Q: What chemical problem does this site pose?

A: The target, an alpha/beta hydrolase fold-5 domain-containing protein from Reticulibacter mediterranei, offers a strand whose backbone needs hydrogen-bond partners, flanked by hydrophobic helix surfaces. A binder must satisfy both at once. All structures and outcomes here are computed predictions, untested by experiment.

Q: These are the starting sequences.

Target: MGGGMACEFVATHANVRGLLLYGTFPGCDLSRRKDLAVTLIYGTQDAVITPAMVTSARSKLPMQTRYVEISGGTHSFFGDYGPQDGDGQATISREEARLQILKASHVLFQQLEP

Binder, a 70-residue minibinder: QRPLVALQFSVGGRPGAVFFEISPKDLGRISVEDVDEAFDRLREAMKGKGLEAFNTPRERIKEVVRLTNQ

Structure prediction before any mutation:
């Protein structure tokens, strides 16, 4: 499902209780979803979805959103591609980034436990 | 209805999203099979668009689910 349509579903369906964003930002305005637990994970060396883009997207996310910055991480750490044209240079290992991504994702799932 | 969790990601500038059902039953959990099913649906929906790059987010979420279910 494309980014704009998936985001619109989240915006309009209260039964979506959590949103986990891997190296991306929403394609619509979710700022009114006061009951949505959101975690946005991004890398400082991501040159595809840059930290500046994430900063610009904060107004589209609810105030309780957690932003998890992976110092030294690139865009490719969220996908199956190796280094790609237009991405930055990593300063940490893929495994170190994996552990940070796991930790941040787990915190979100814990927030959603009954 | 049933609670959901959404994962949204971008791989090479191509957006993707999957939704996981959180059971309203006593378990209240997403299973590893639910994750695989959701990503299989995404793969089918993206078929013909040259996208096979979603294995990493799939494996990340499966790790989280295993940890959460311990």
């Amino acid at each position: 499902m494309g980014g704009g349509m998936a985001c619109e579903f989240v915006a309009t369906h209260a039964n979506v209780r959590g949103l986990l964003l891997y190296g991306t930002f929403p394609g619509c305005d979710l700022s009114r979803r006061k009951d949505l637990a959101v975690t946005l994970i991004y890398g400082t060396q991501d040159a595809v979805i840059t930290p500046a883009m994430v900063t610009s997207a904060r107004s589209k996310l609810p105030m309780q959103t957690r932003y998890v910055e992976i110092s030294g991480g690139t865009h490719s750490f969220f996908g199956d591609y190796g280094p790609q044209d237009g991405d930055g240079q990593a300063t940490i290992s893929r495994e170190e980034a994996r552990l940070q991504i796991l930790k941040a994702s787990h915190v979100l799932f814990q927030q959603l436990e009954p | 209805q049933r609670p959901l969790v959404a994962l949204q990601f971008s791989v090479g500038g191509r957006p993707g999203a999957v939704f996981f059902e959180i059971s309203p039953k006593d378990l209240g959990r997403i299973s590893v099979e639910d994750v695989d099913e959701a990503f299989d649906r995404l793969r089918e929906a993206m078929k013909g668009k040259g996208l096979e790059a979603f294995n990493t987010p799939r494996e990340r979420i499966k790790e989280v689910v295993r940890l959460t279910n311990q």

How do they meet?

A: The binder's first strand pairs with the target's strand through Gly18, Leu20 and Tyr22, while its second helix lies against the target's Arg98, Leu102, His106 and Phe109. Each round changes the current lead, initially this design, and is compared with it.

Q: What does Gln1→Glu/Phe19→Tyr do? The binder's Gln1 grazes the target's Asn15, and Phe19, on the second strand, rests on the target's Ala6, Phe9, Val10 and Val16.

A: The pair is predicted to be tolerated, and the lead stays. Glu1 hydrogen-bonds to Asn15. Tyr19 bonds to the backbone of Ala6 but keeps only Phe9 as a packing partner, so polar gains may offset hydrophobic losses.

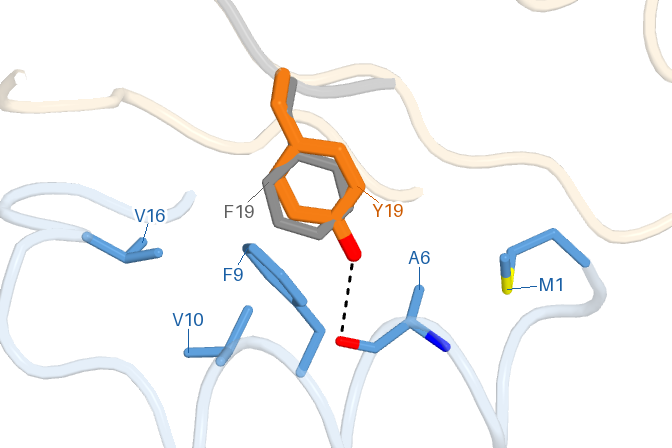
Phe19→Tyr, with the old side chain gray, the new one orange, and the target's Met1, Ala6, Phe9, Val10 and Val16 blue. These views use one predicted model apiece and draw its polar contacts as dashes; the text follows the consensus of the predictions, so the two can differ.

Q: And Leu4→Asp? This first-strand leucine packs against the target's Phe9 and Val16 and pairs with the backbone of Asn15 and Arg17.

A: The modelled interface holds level, leaving the lead unchanged. Asp4 loses Phe9 but keeps the pairing, extends it to the target's Gly18 and hydrogen-bonds to Asn15. Those bonds probably compensate for the lost packing.

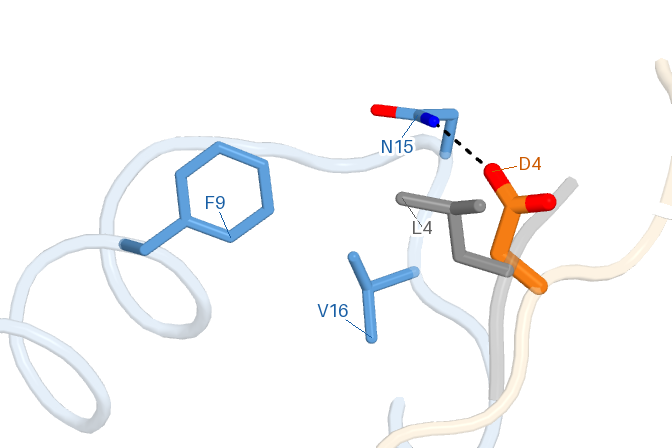
Leu4→Asp beside the target's Phe9, Asn15 and Val16.

Q: In the binder's second helix, Leu67 lies on the target's Leu102 and His106. What about Leu67→Phe?

A: The modelled interaction is about as strong as before, and the change is not kept. The ring touches only His106, which the binder's Thr68 now also reaches. Extra bulk seems merely to redistribute contacts.

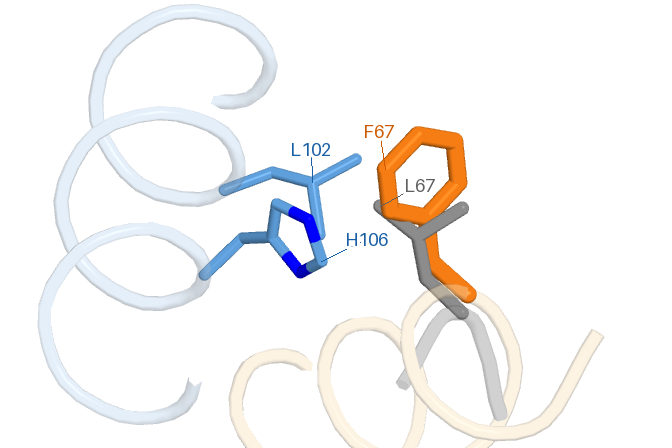
Leu67→Phe with the target's Leu102 and His106.

Q: The binder's own Phe9, in the first strand, only brushes the target's Tyr22 and Thr24. How does Phe9→Asp fare?

A: It is predicted to be damaging and is dropped. Asp9 makes little contact, the binder shifts, and its Arg2 and Leu4 lose backbone bonds to the target's Asn15. A charge may sit poorly where a ring could support the binder's fold.

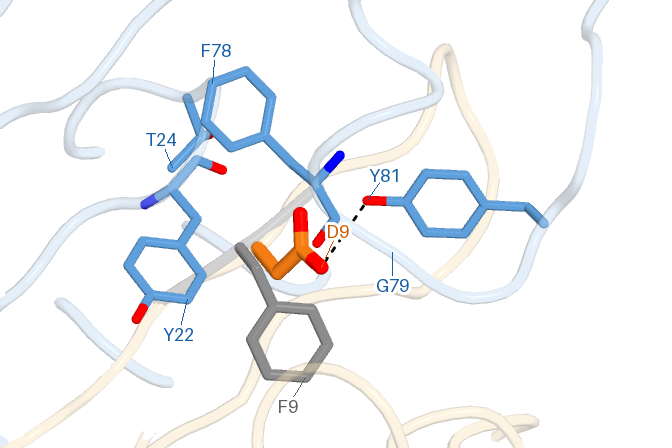
Phe9→Asp near the target's Tyr22, Thr24, Phe78, Gly79 and Tyr81.

Q: What follows from Pro15→Thr, where the binder's second strand touches the target's Gly3?

A: The modelled interface improves greatly, making this the current lead. Thr15 still touches Gly3, but the binder repositions. Its Gln8 bonds to the backbone of the target's Phe25, and its Ile22 and Leu27 reach Phe109 and Leu112, though Ser10 unpairs from the target's Tyr22. Threonine favors strands and restores the backbone NH that proline lacks, which plausibly helps the binder's sheet.

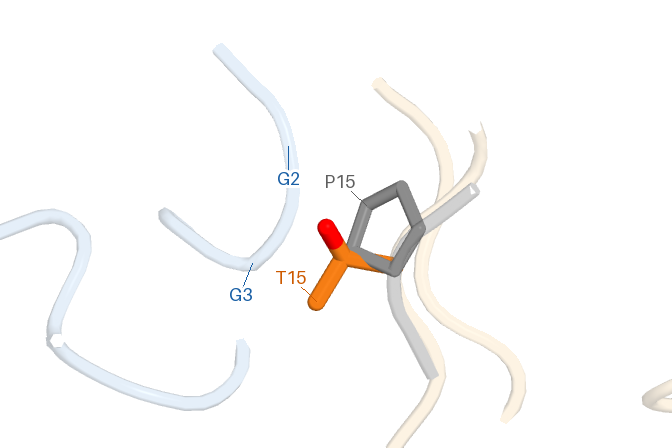
Pro15→Thr next to the target's Gly2 and Gly3.

Q: What about Ser10→Asn/Arg60→Asp? The binder's Ser10 now just skims the target's Tyr22, Thr24 and His75, and Arg60, in the second helix, has no lasting contact.

A: Together they are predicted to destabilize the complex, so the lead stands. Asn10 meets the target's Ile49 and His75, and Asp60 forms a salt bridge with its Arg98. But the binder moves, giving up the Gln8 bond to Phe25 and the Ile22 contact with Phe109. The move may cost more than the bridge provides.

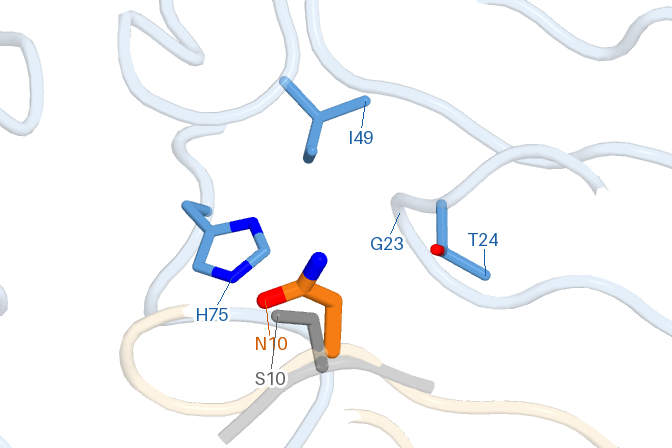
Ser10→Asn with the target's Gly23, Thr24, Ile49 and His75.

Q: And Ile22→Leu/Pro57→Ile? The binder's Ile22 sits in a loop against the target's Phe109, while Pro57, in the second helix, touches nothing consistently.

A: The modelled interaction gets stronger, and both changes enter the lead. Leu22 only grazes the target's Leu112, but Ile57 packs on its Tyr22. The binder resettles so that its Phe9 also meets that tyrosine and Ser10 pairs with it again. Covering the ring and removing a helix proline could both help, though neither change is tested alone.

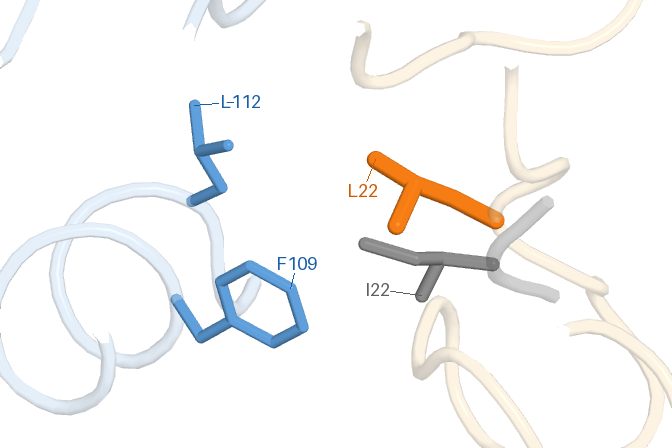
Ile22→Leu near the target's Phe109 and Leu112.

Q: Glu52, in the binder's second helix, makes no persistent target contact. What does Glu52→Lys do?

A: The reversal is predicted to be tolerated, and the lead is unaltered. Lys52 finds no partner either, which probably explains why its charge matters little.

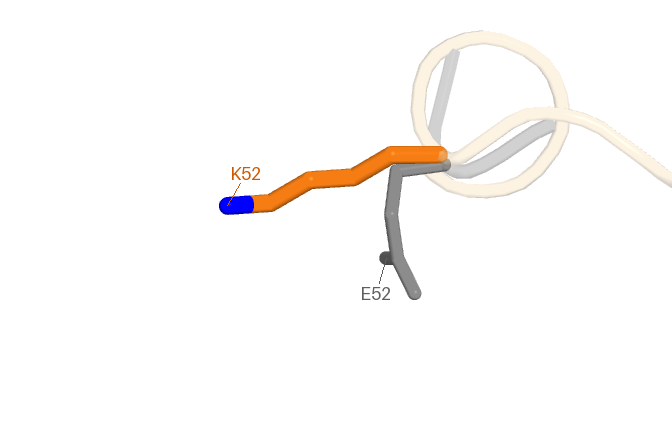
Glu52→Lys, with no target residue close enough to draw.

Q: Further along that helix, Val65 packs against the target's Phe109. What happens with Val65→Gly?

A: The modelled interface deteriorates sharply, so valine stays. Gly65 loses the contact, the binder shifts, and its Phe9 and Ser10 leave the target's Tyr22. Glycine removes hydrophobic surface and tends to loosen helices, and either effect could be responsible.

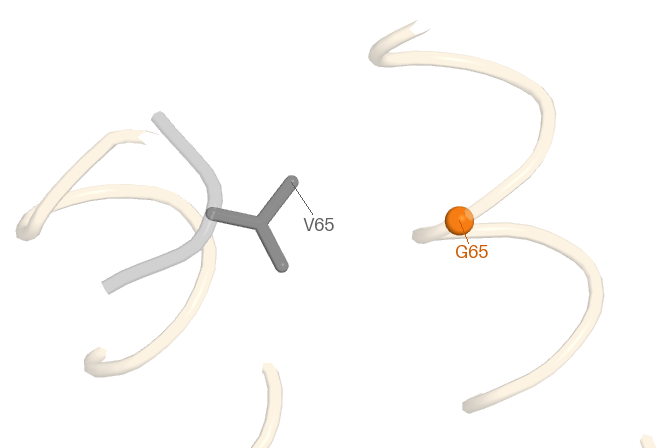
Val65→Gly, with the old binder laid onto the new pose and no target residue close enough to draw.

Q: How about Leu42→Ala, in the binder's first helix, where leucine scarcely reaches the target's Met1?

A: This is predicted to be highly damaging and is discarded. Ala42 has no stable contact, the binder's Phe9 loses the target's Tyr22, and Phe19 loses Val16. So slight an original contact cannot explain the result; leucine may brace the binder's core.

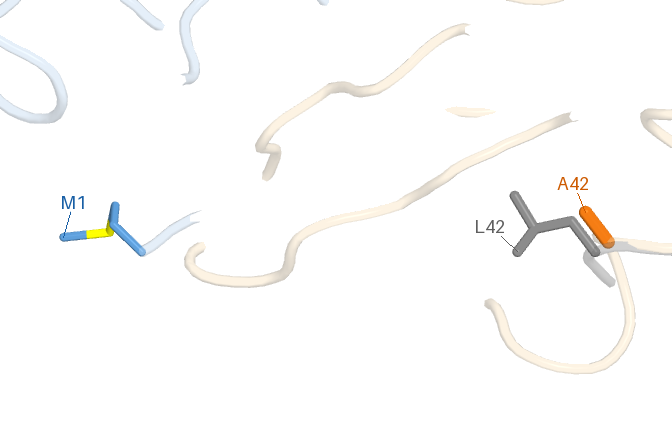
Leu42→Ala beside the target's Met1.

Q: What of Leu4→Tyr/Gly50→Tyr? The binder's Leu4 still pairs with the target's Asn15 and Arg17 and packs on its Phe9 and Val16. Gly50 is a loop residue without regular target contact.

A: The modelled interaction gets much weaker, and the pair is set aside. Tyr4 keeps the pairing and Val16, while Tyr50 finds no partner. The binder's Phe9, Val11 and Phe20 lose the target's Tyr22, Phe78 and Phe109, respectively. The loop may need glycine's flexibility, but this round cannot separate the changes.

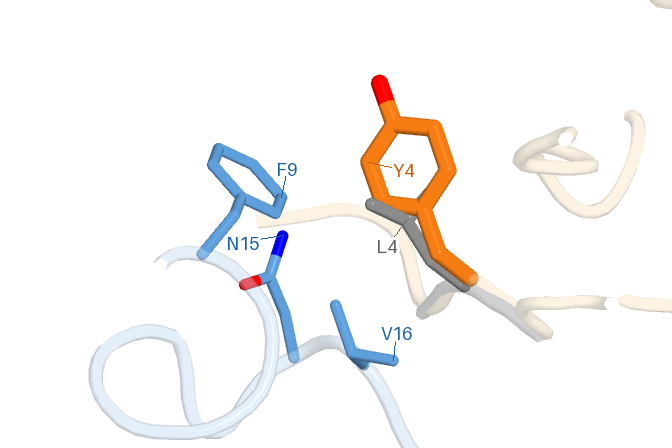
Leu4→Tyr with the target's Phe9, Asn15 and Val16.

Q: And Ser10→Asn/Gly16→Leu? The binder's Ser10 makes backbone bonds to the target's Tyr22 and His75, while Gly16, in the second strand, lightly touches its Met1.

A: They are predicted to destabilize the complex severely, and neither is kept. Asn10 holds His75 but loses the pairing, and Leu16 gains nothing. The binder's Phe9 comes off Tyr22, and Val11 off the target's Phe78 and Tyr81. Added bulk at either position might displace the strand.

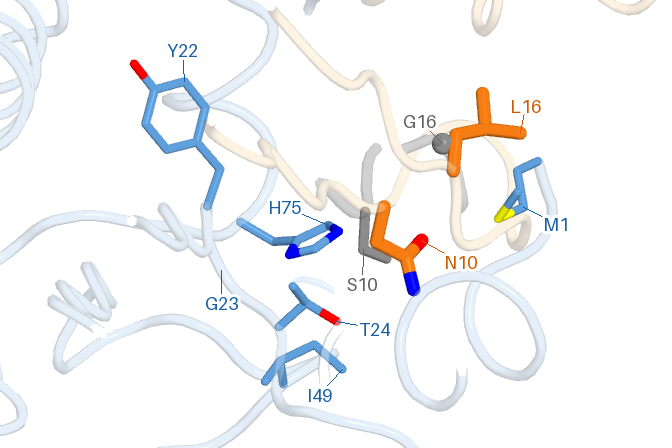
Ser10→Asn/Gly16→Leu among the target's Met1, Tyr22, Gly23, Thr24, Ile49 and His75.

Q: What does Leu4→Tyr/Asp26→Asn give? The binder's Leu4 has the same partners as before, and Asp26, in a loop, has no steady ones.

A: This combination is predicted to be advantageous and becomes the current lead. Tyr4 again keeps the pairing and Val16, and Asn26 stays clear of the target. The binder's Pro3 gains the target's Arg17, and Ile61 replaces Phe20 on Phe109. These contacts do not show which change helps, but Tyr4 is evidently acceptable, casting suspicion on Gly50→Tyr in the earlier pair.

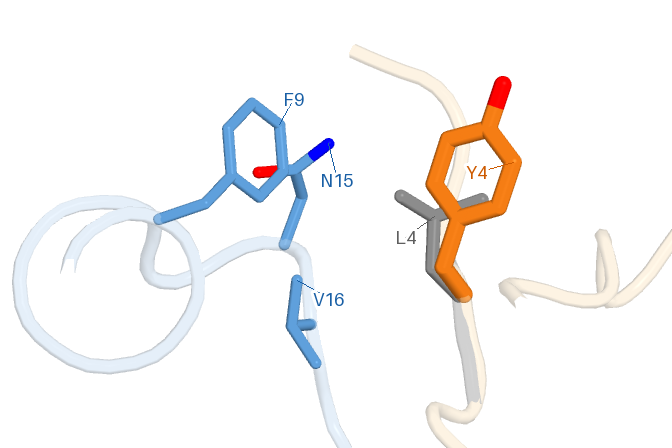
Leu4→Tyr alongside the target's Phe9, Asn15 and Val16.

Q: What about Leu7→Glu/Arg60→Met? The binder's first-strand Leu7 lies on the target's Leu20 and Tyr22. Arg60 now hydrogen-bonds to the backbone of the target's Phe77 and Phe78 and packs against Arg98.

A: The modelled interface deteriorates badly, and the lead is retained. Glu7 keeps leucine's neighbors, placing a charge on a hydrophobic patch. Met60 packs on the target's Tyr22, Ile101 and Leu102 but cannot make arginine's hydrogen bonds, and the binder's Glu63 loses its salt bridge to Arg98. Either change could be costly.

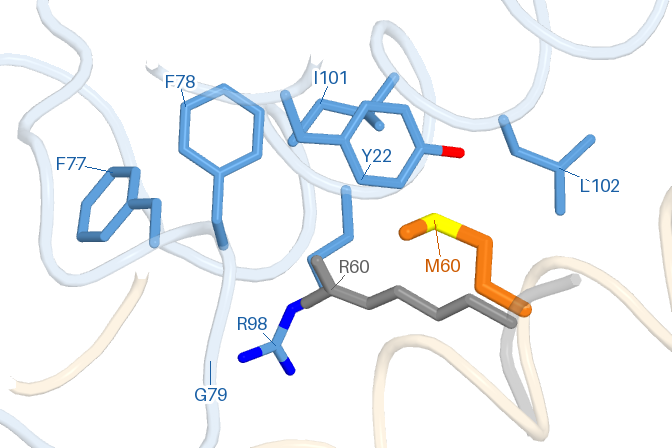
Arg60→Met amid the target's Tyr22, Phe77, Phe78, Gly79, Arg98, Ile101 and Leu102.

Q: How does Val5→Thr/Leu27→Glu turn out? The binder's first-strand Val5 rests on the target's Gly18 and Leu112, and the loop residue Leu27 grazes its Pro114.

A: The modelled interaction gets weaker, so both are dropped. The new residues keep the same neighbors, while Phe20 replaces Ile61 on the target's Phe109. Contacts explain little here, although more polar side chains may suit these nonpolar surroundings less well.

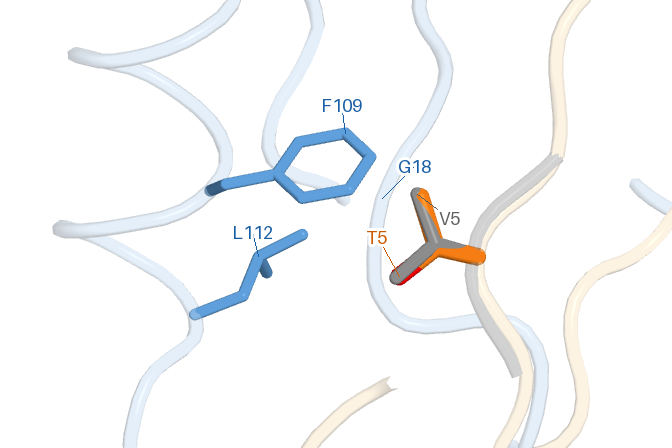
Val5→Thr with the target's Gly18, Phe109 and Leu112.

Q: And Ser10→Asn alone, where the binder's serine bonds through its backbone to the target's Tyr22 and His75?

A: It is predicted to be tolerated, without displacing the lead. Asn10 keeps both bonds and adds a hydrogen bond and packing with His75. This suggests that Arg60→Asp and Gly16→Leu drove the earlier losses, although those rounds use different leads.

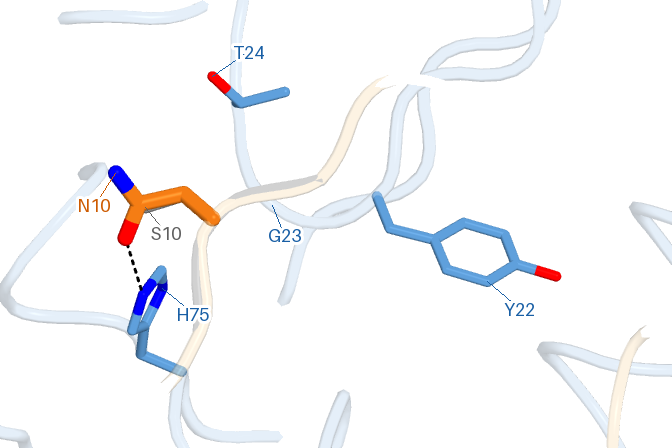
Ser10→Asn beside the target's Tyr22, Gly23, Thr24 and His75.

Q: What about Val5→Ile/Phe9→Leu? The binder's Val5 touches the target's Gly18 and Leu112, and its Phe9 packs on Tyr22.

A: These changes are predicted to destabilize the complex greatly and are not adopted. Ile5 adds the target's Phe109 and Leu9 still meets Tyr22, but the binder's Ser10 unpairs and Val11 loses the target's Phe78. The paired strand seems sensitive to side-chain shape, though the responsible change is unclear.

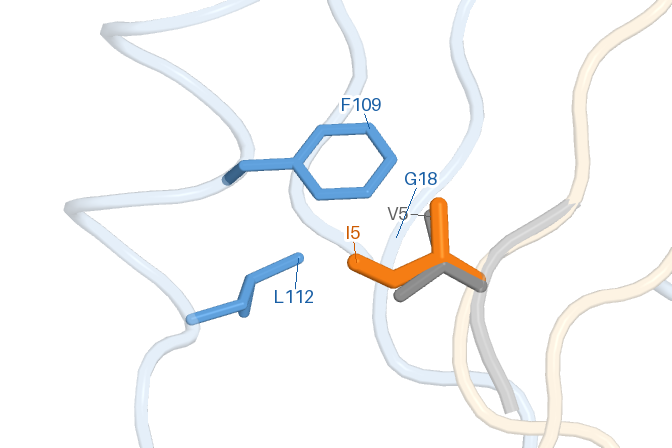
Val5→Ile against the target's Gly18, Phe109 and Leu112.

Q: Which design comes out best overall?

A: The one carrying Leu4→Tyr/Pro15→Thr/Ile22→Leu/Asp26→Asn/Pro57→Ile. Its interface is confidently predicted and greatly improved over the start.

Its sequence is: QRPYVALQFSVGGRTGAVFFELSPKNLGRISVEDVDEAFDRLREAMKGKGLEAFNTIRERIKEVVRLTNQ

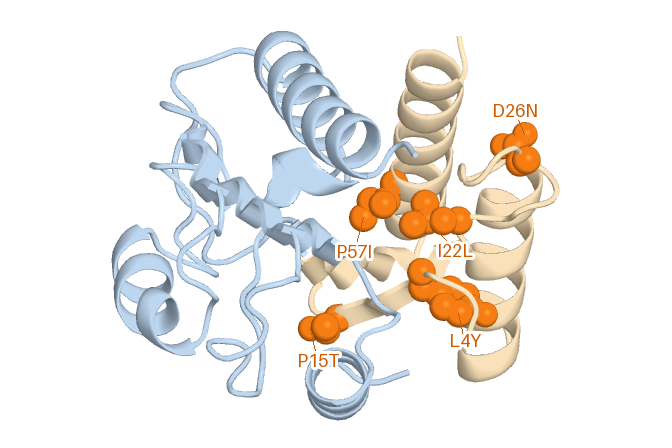
The final complex, with the target pale blue, the binder pale orange and the side chains that differ from the start as orange spheres.

Q: What does this target want from a binder?

A: The predictions favor a strand, binder positions 4 to 10, paired with the target's backbone from Asn15 to Tyr22. Position 4 accepts varied side chains and position 10 takes serine or asparagine, while Val5, Leu7 and Phe9 appear best left hydrophobic and in their present shapes. In the neighboring strand, threonine is favored over proline at 15.

On the binder's second helix, they favor hydrophobic Ile57 and Ile61 against the target's Tyr22, with Val64, Val65 and Leu67 covering the patch formed by its Leu102, His106 and Phe109. The binder's Arg60 supplies hydrogen bonds to the target's backbone, and Glu63 pairs with its Arg98.

The predictions argue against a charge at binder position 9, glycine at 65 and trimming Leu42. Less certainly, since they come from paired changes, they disfavor a charge at 7, replacing Arg60, and bulky residues in place of Gly16 or Gly50.